Interviewer: The starting design is a 64-residue minibinder against a short chain oxidoreductase from leotiomyceta.

Target sequence: MASLDAPKTILETTLKEFQTDKIDILVNNAGLGGNAPLEEVTVEDYDRLMTVNVRAVLFMTQAVLPHINRGGRIVNLSSISSRGGYSTQSVYAASKAAVEGLTRVWATELGHKYGVTVNCVNPGPVDTDMYRAAGPVHLARMEEQNKKVPAEPRCGTEQDVADIVVFLCEERSRWVTGDTVCANGGMVYT

Starting binder: RRRRRRRRLNRRLRRLIRKALSENVALAVRVEDGDGRERIVLIVNGDGDPDFLLLELDEEEEDE

The predicted pose of the binder on its target:
Amino acid sequence: MASLDAPKTILETTLKEFQTDKIDILVNNAGLGGNAPLEEVTVEDYDRLMTVNVRAVLFMTQAVLPHINRGGRIVNLSSISSRGGYSTQSVYAASKAAVEGLTRVWATELGHKYGVTVNCVNPGPVDTDMYRAAGPVHLARMEEQNKKVPAEPRCGTEQDVADIVVFLCEERSRWVTGDTVCANGGMVYT
Amino acid sequence: RRRRRRRRLNRRLRRLIRKALSENVALAVRVEDGDGRERIVLIVNGDGDPDFLLLELDEEEEDE
């Protein structure tokens, strides 16, 4: 699954194909999900989610670091689950909270040394093709949930999240680092 | 005097983030910012499977 060689392979292929030794922006978009009531959480599910959502993010960032340009950006994706307390999400929530913690440490350690900012984006549910294909019962339930979203009575769009990630990648965001930006319409606050 | 219009990464990076959010792939792309500088952007899903690494070379993406 998440091979320990995968970060090196992704990096080396990118550098080779673009004929460069430098990376400007790294976005860690971890998204492996898994739900179980606490009493049904297995070691295998724990290991799988933590390996993909935490370990892979850490070692991908480590592999990129010697190649990152000054003025670079690292943006990590977390989730409302890191803060919200949603049933059946013990391991997923822990994994996304860990990413928010890593973000703060890396902002502190890497800022002066590498000239980078390191931030996290905390999205909620996003309207994707998969979301829209969820049958009528699930869509009706989601519409009721959406009525409660403070920003607008809807779930987010890919554009809503992408616009925040892009801002954090631009030079004008230079004074924001170590932060978790709640791009979730107000479903969760920091 | 420097009045810079910074629309630079928005459209391409937004598109790449959308792709990453809706697909389980890693993306590497070369984009040009508003100052004409190339930026190498790497967007990685947590599983990091190299077999799903997509490389998008920077085509000058212009409004026609």

How does it sit?

Designer: All structures and outcomes here are computed, with none measured experimentally. The binder's second strand pairs with the target backbone from D24 to N29. Its helix lies against the target helix spanning E158 to V166, while its first and third strands help cover the target surface around I10, T14 and F18. This design is our first reference.

Interviewer: What do R18E, I40T and G48L do together?

Designer: The mutant is predicted to be neutral, so the reference stays. In the binder's helix, E18 still touches target Q159 but lacks arginine's hydrogen bond. T40 preserves the strand pairing, and loop residue L48 reaches target P7, I10, A56 and M60. Gains and losses may be cancelling.

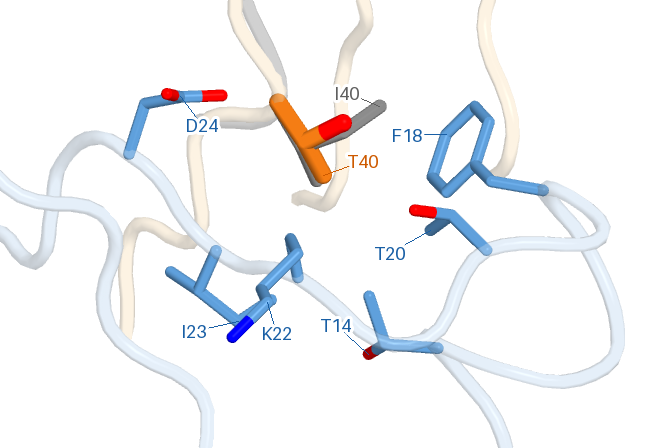
I40T near target F18, I23 and D24, with the old side chain gray, the new one orange and target residues blue. The close-ups each come from a single predicted structure, whose polar contacts are dashed; the text counts only contacts that most of the models share.

Interviewer: And R18E alone?

Designer: That is predicted to be beneficial and becomes the reference. Glutamate trades the hydrogen bond for contact across target E158, Q159 and A162, and binder F52 replaces L53 against target I10 and T13. Charge hardly explains the gain, since the new acid sits near target D163.

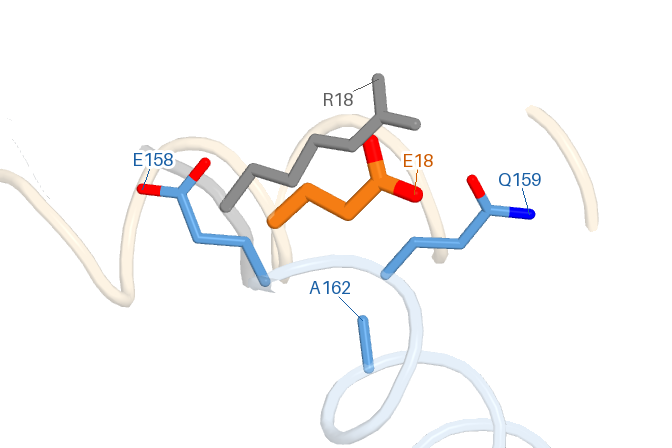
R18E beside target E158, Q159 and A162.

Interviewer: What about A28L, in the first strand?

Designer: It is predicted to be severely damaging. Alanine fits against target T14 and F18, whereas with leucine the binder cannot be placed reliably. I infer that there is little room here.

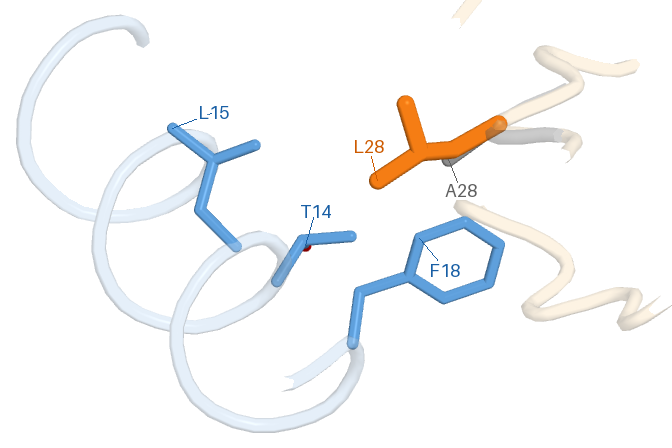
A28L with target T14, L15 and F18.

Interviewer: How does I40T fare on the current reference?

Designer: This mutant is predicted to bind more weakly. Threonine retains the backbone hydrogen bonds and still meets target F18 and I23, but loses target T20. A smaller, more polar side chain probably covers this largely hydrophobic patch less well.

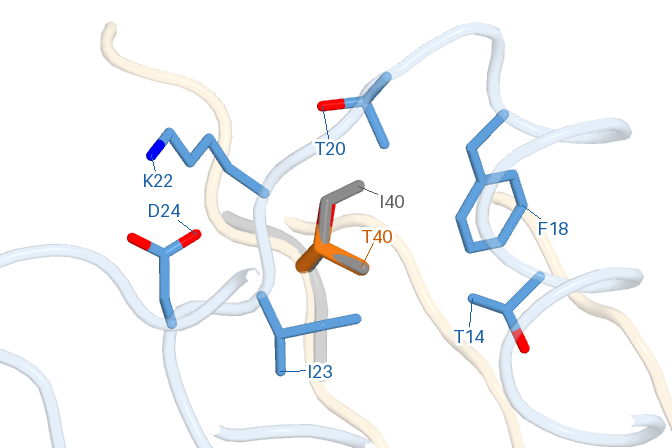
I40T among target F18, T20 and I23.

Interviewer: Further along that strand, what does L42W do?

Designer: It is predicted to be strongly deleterious. Leucine touches target L26, and tryptophan adds target I10, L11, I23, M60 and V64. However, binder N45 loses its hydrogen bond to target N29. The bulky ring may disturb the strand's fit despite touching more surface.

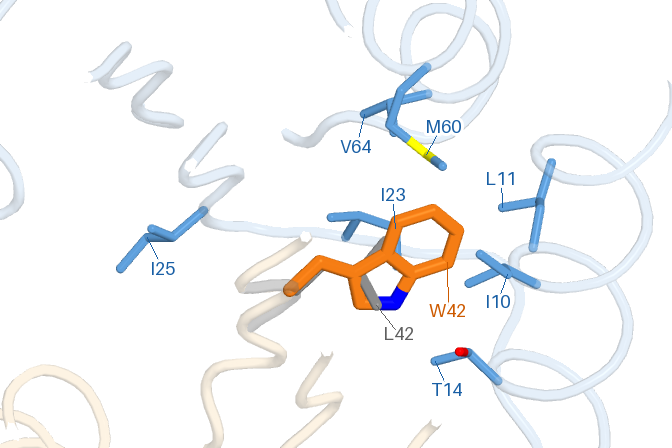
L42W amid target I10, L11, I23, M60 and V64.

Interviewer: Suppose R30M, I40K and D49M come together?

Designer: The combination is predicted to bind much more weakly. Binder M30 cannot make arginine's hydrogen bond to the backbone of target F18, and binder K40 loses contact with that residue. Loop position 49 only grazes the target either way. Losing the hold around target F18 is a plausible cause, but no single mutation can be blamed.

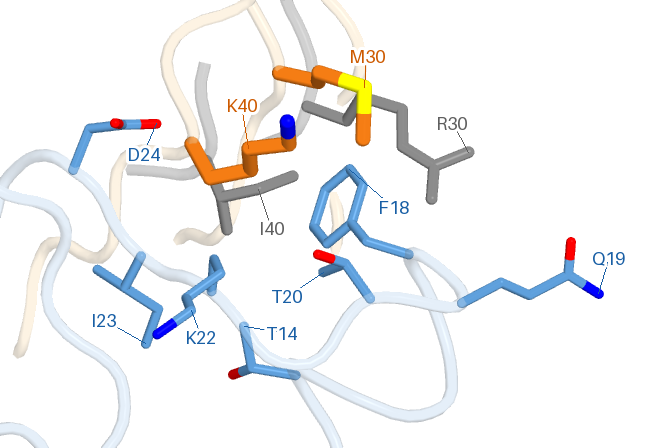
I40K and R30M around target F18, T20 and I23.

Interviewer: What happens with V29M?

Designer: It is predicted to be deleterious. Both side chains merely brush target F18 from the first strand, so local contacts do not explain it. Elsewhere, binder I40 loses target T20, while binder R39 gains a salt bridge to target D24.

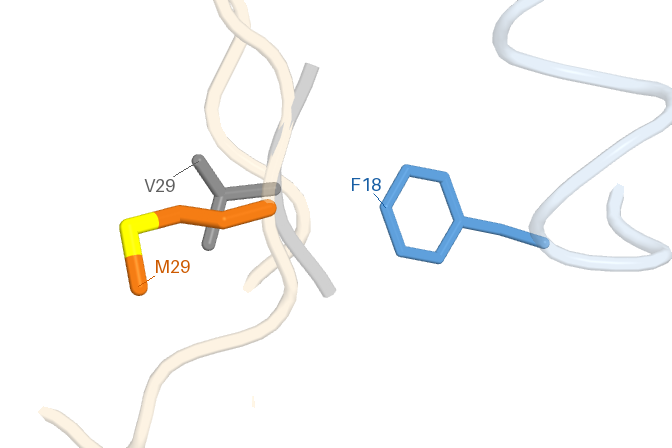
V29M near target F18.

Interviewer: And I17R, in the helix?

Designer: That is predicted to be highly damaging. Isoleucine rests on target A162 and V165, but arginine finds no stable partner. The binder shifts, and its L21 leaves target V161. A long, charged side chain seems poorly suited to this nonpolar patch.

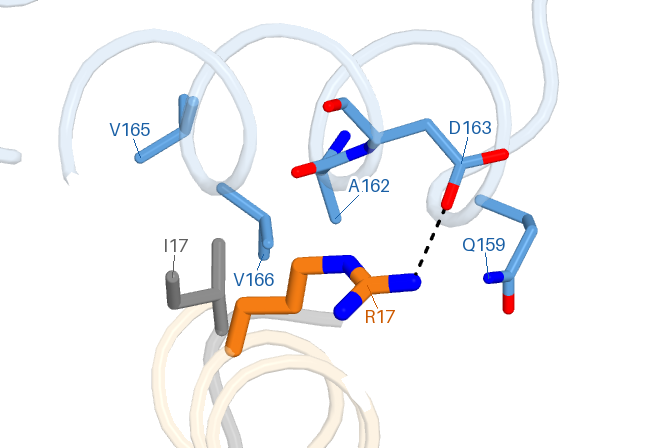
I17R with target A162, D163, V165 and V166.

Interviewer: What does R30Y do?

Designer: The mutant is predicted to bind more weakly. Tyrosine lies against target T20 and K22, giving up the hydrogen bond to target F18. The binder moves, and its A28 and I40 also leave that phenylalanine. This suggests that arginine helps position the sheet.

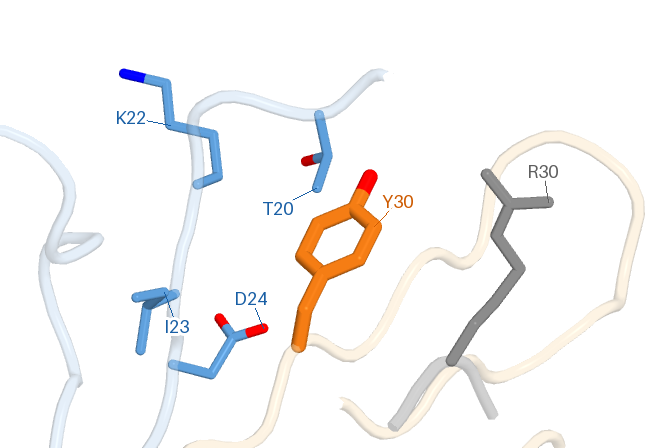
R30Y near target T20 and K22, with the old binder overlaid on the new pose.

Interviewer: How about L42I?

Designer: It is predicted to be advantageous and joins R18E in the reference. Isoleucine keeps the backbone bonds to target I25 and V27 and the contact with L26, while adding target T14 and I23. Its branched shape suits strands, and it probably fills this space without tryptophan's excess bulk.

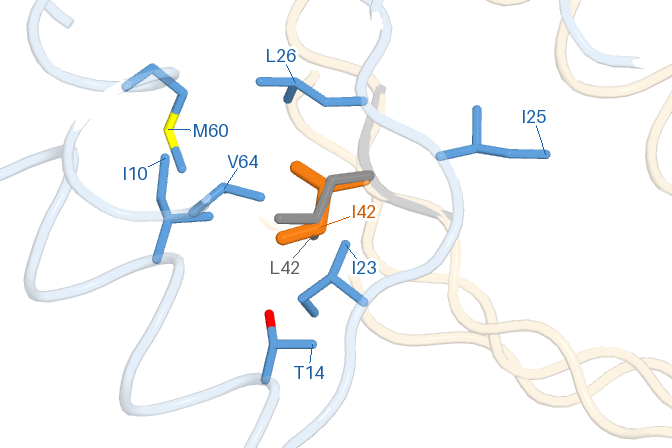
L42I among target T14, I23 and L26.

Interviewer: What follows from I17V?

Designer: Weaker binding is predicted, so isoleucine stays. In this reference it touches target V165, while valine touches both A162 and V165. Nearby, binder L9 loses target V166 and E170 as binder N10 takes them up. That rearrangement may matter, since valine's own contacts do not explain the decline.

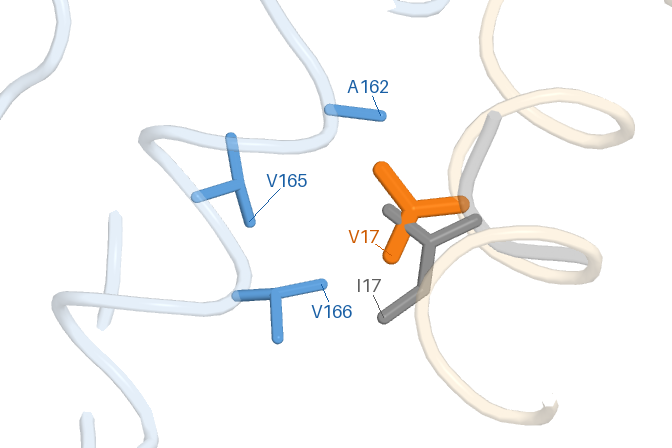
I17V beside target A162, V165 and V166.

Interviewer: What about R5E, R14V and A28G together?

Designer: This mutant is predicted to bind more tightly, and all three mutations enter the reference. Loop position 5 has no persistent target contact before or after. In the helix, valine gives up a salt bridge to target D163 but stays against target V166. Glycine only skims target T14 and F18, while binder L54 gains target T14 and binder I42 gains target L11. Removing a methyl group may let the sheet settle, though the credit cannot be divided among the mutations.

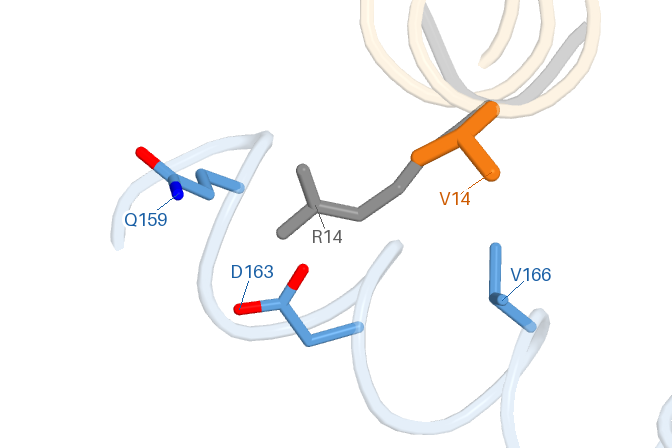
R14V with target Q159, D163 and V166.

Interviewer: In the third strand, what does L54P do?

Designer: It is predicted to be very damaging. Leucine covers target T14, E17 and F18, whereas proline holds none of them, and the binder changes position. Proline also lacks a backbone amide hydrogen, so it may distort the strand as well as remove hydrophobic contact.

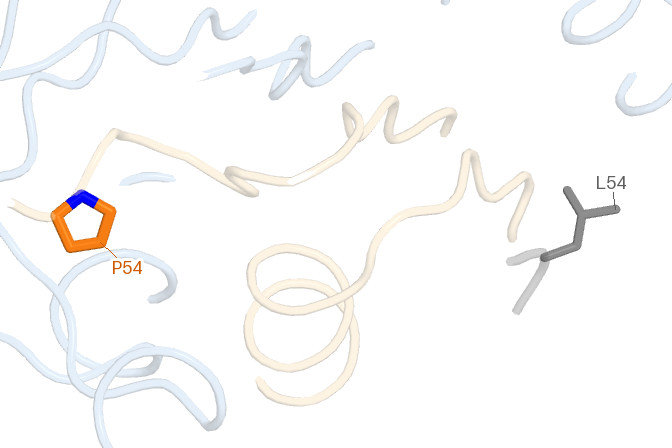
L54P with the old binder overlaid on the new pose and no target residue close enough to draw.

Interviewer: And R39V, I40T and L54P combined?

Designer: Much weaker binding is predicted. Binder V39 adds target I25 to its contact with D24, but binder T40 loses target F18 and T20. The proline again makes no lasting contact, and the pose changes. I40T and L54P are each unfavorable separately, so this says little about R39V.

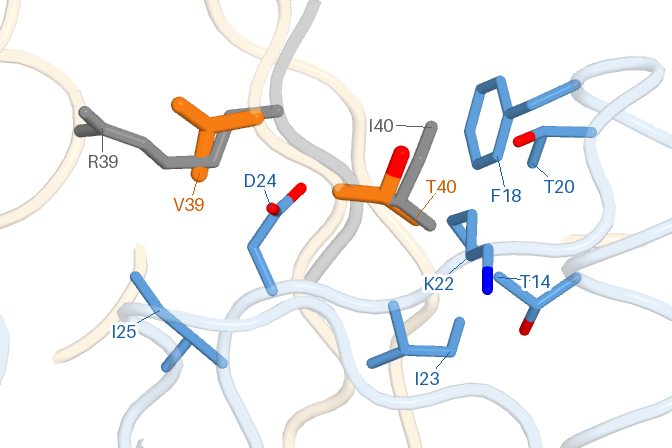
I40T and R39V near target F18, I23, D24 and I25.

Interviewer: What is the effect of E56R?

Designer: It is predicted to be strongly deleterious. Glutamate in the third strand leans against target F18, and arginine does not stay there. Binder R8 and L9 also lose target E170 and V166, respectively. The lost cover may contribute, but these contacts do not show whether charge itself matters.

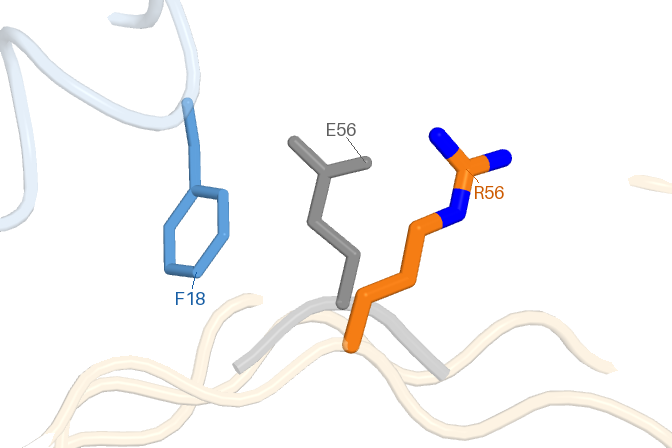
E56R beside target F18.

Interviewer: And L21M, in the helix?

Designer: That is predicted to be damaging, leaving the reference unchanged. Leucine contacts target V161 and A162 and has a backbone hydrogen bond to target N29. Methionine touches target E158 and V161 but lacks that bond, and binder G46 also loses its pairing with target N29. The longer side chain may seat the helix differently.

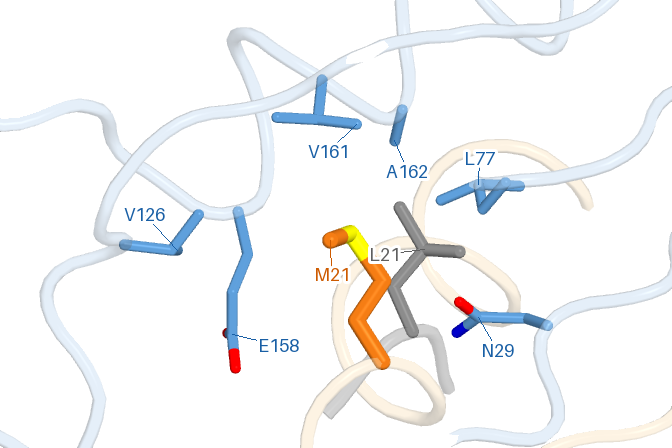
L21M among target N29, E158, V161 and A162.

Interviewer: Which design comes out best overall?

Designer: The one carrying R5E, R14V, R18E, A28G and L42I. It is predicted to bind much more tightly than the start, with a confidently modelled interface.

Final binder: RRRRERRRLNRRLVRLIEKALSENVALGVRVEDGDGRERIVIIVNGDGDPDFLLLELDEEEEDE

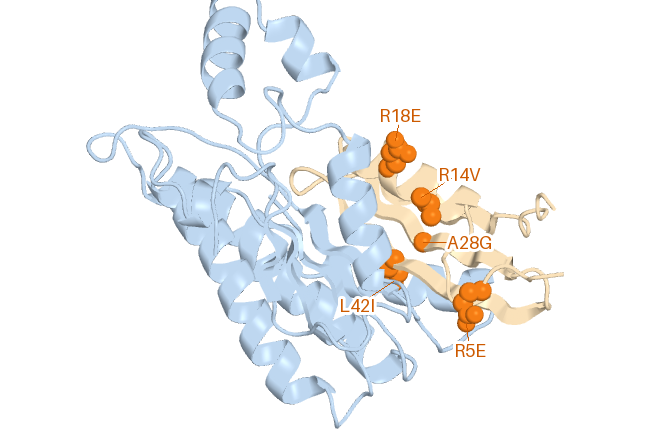
The final complex, with the target pale blue, the binder pale orange and side chains that differ from the start as orange spheres.

Interviewer: So what does this target want from a binder?

Designer: The predictions favor backbone pairing from binder positions 40 to 46 along target D24 to G31, with medium-sized hydrophobic side chains, here isoleucines, at binder positions 40 and 42. Around target F18, they favor binder R30 for its hydrogen bond, L54 and E56 for cover, valine at 29 and a very small residue at 28. In the binder's helix, they prefer isoleucine at 17, glutamate at 18 and leucine at 21, although I17 has no steady target contact in the final model. Binder E5, V14 and G28 are supported only as a group.

On the binder, the predictions argue against bulk at 28 or 42, threonine at 40, arginine at 17 or 56, and proline at 54. They appear to reward side chains that fit while leaving the neighboring strand and helix contacts in place, more than those that simply touch more of the target.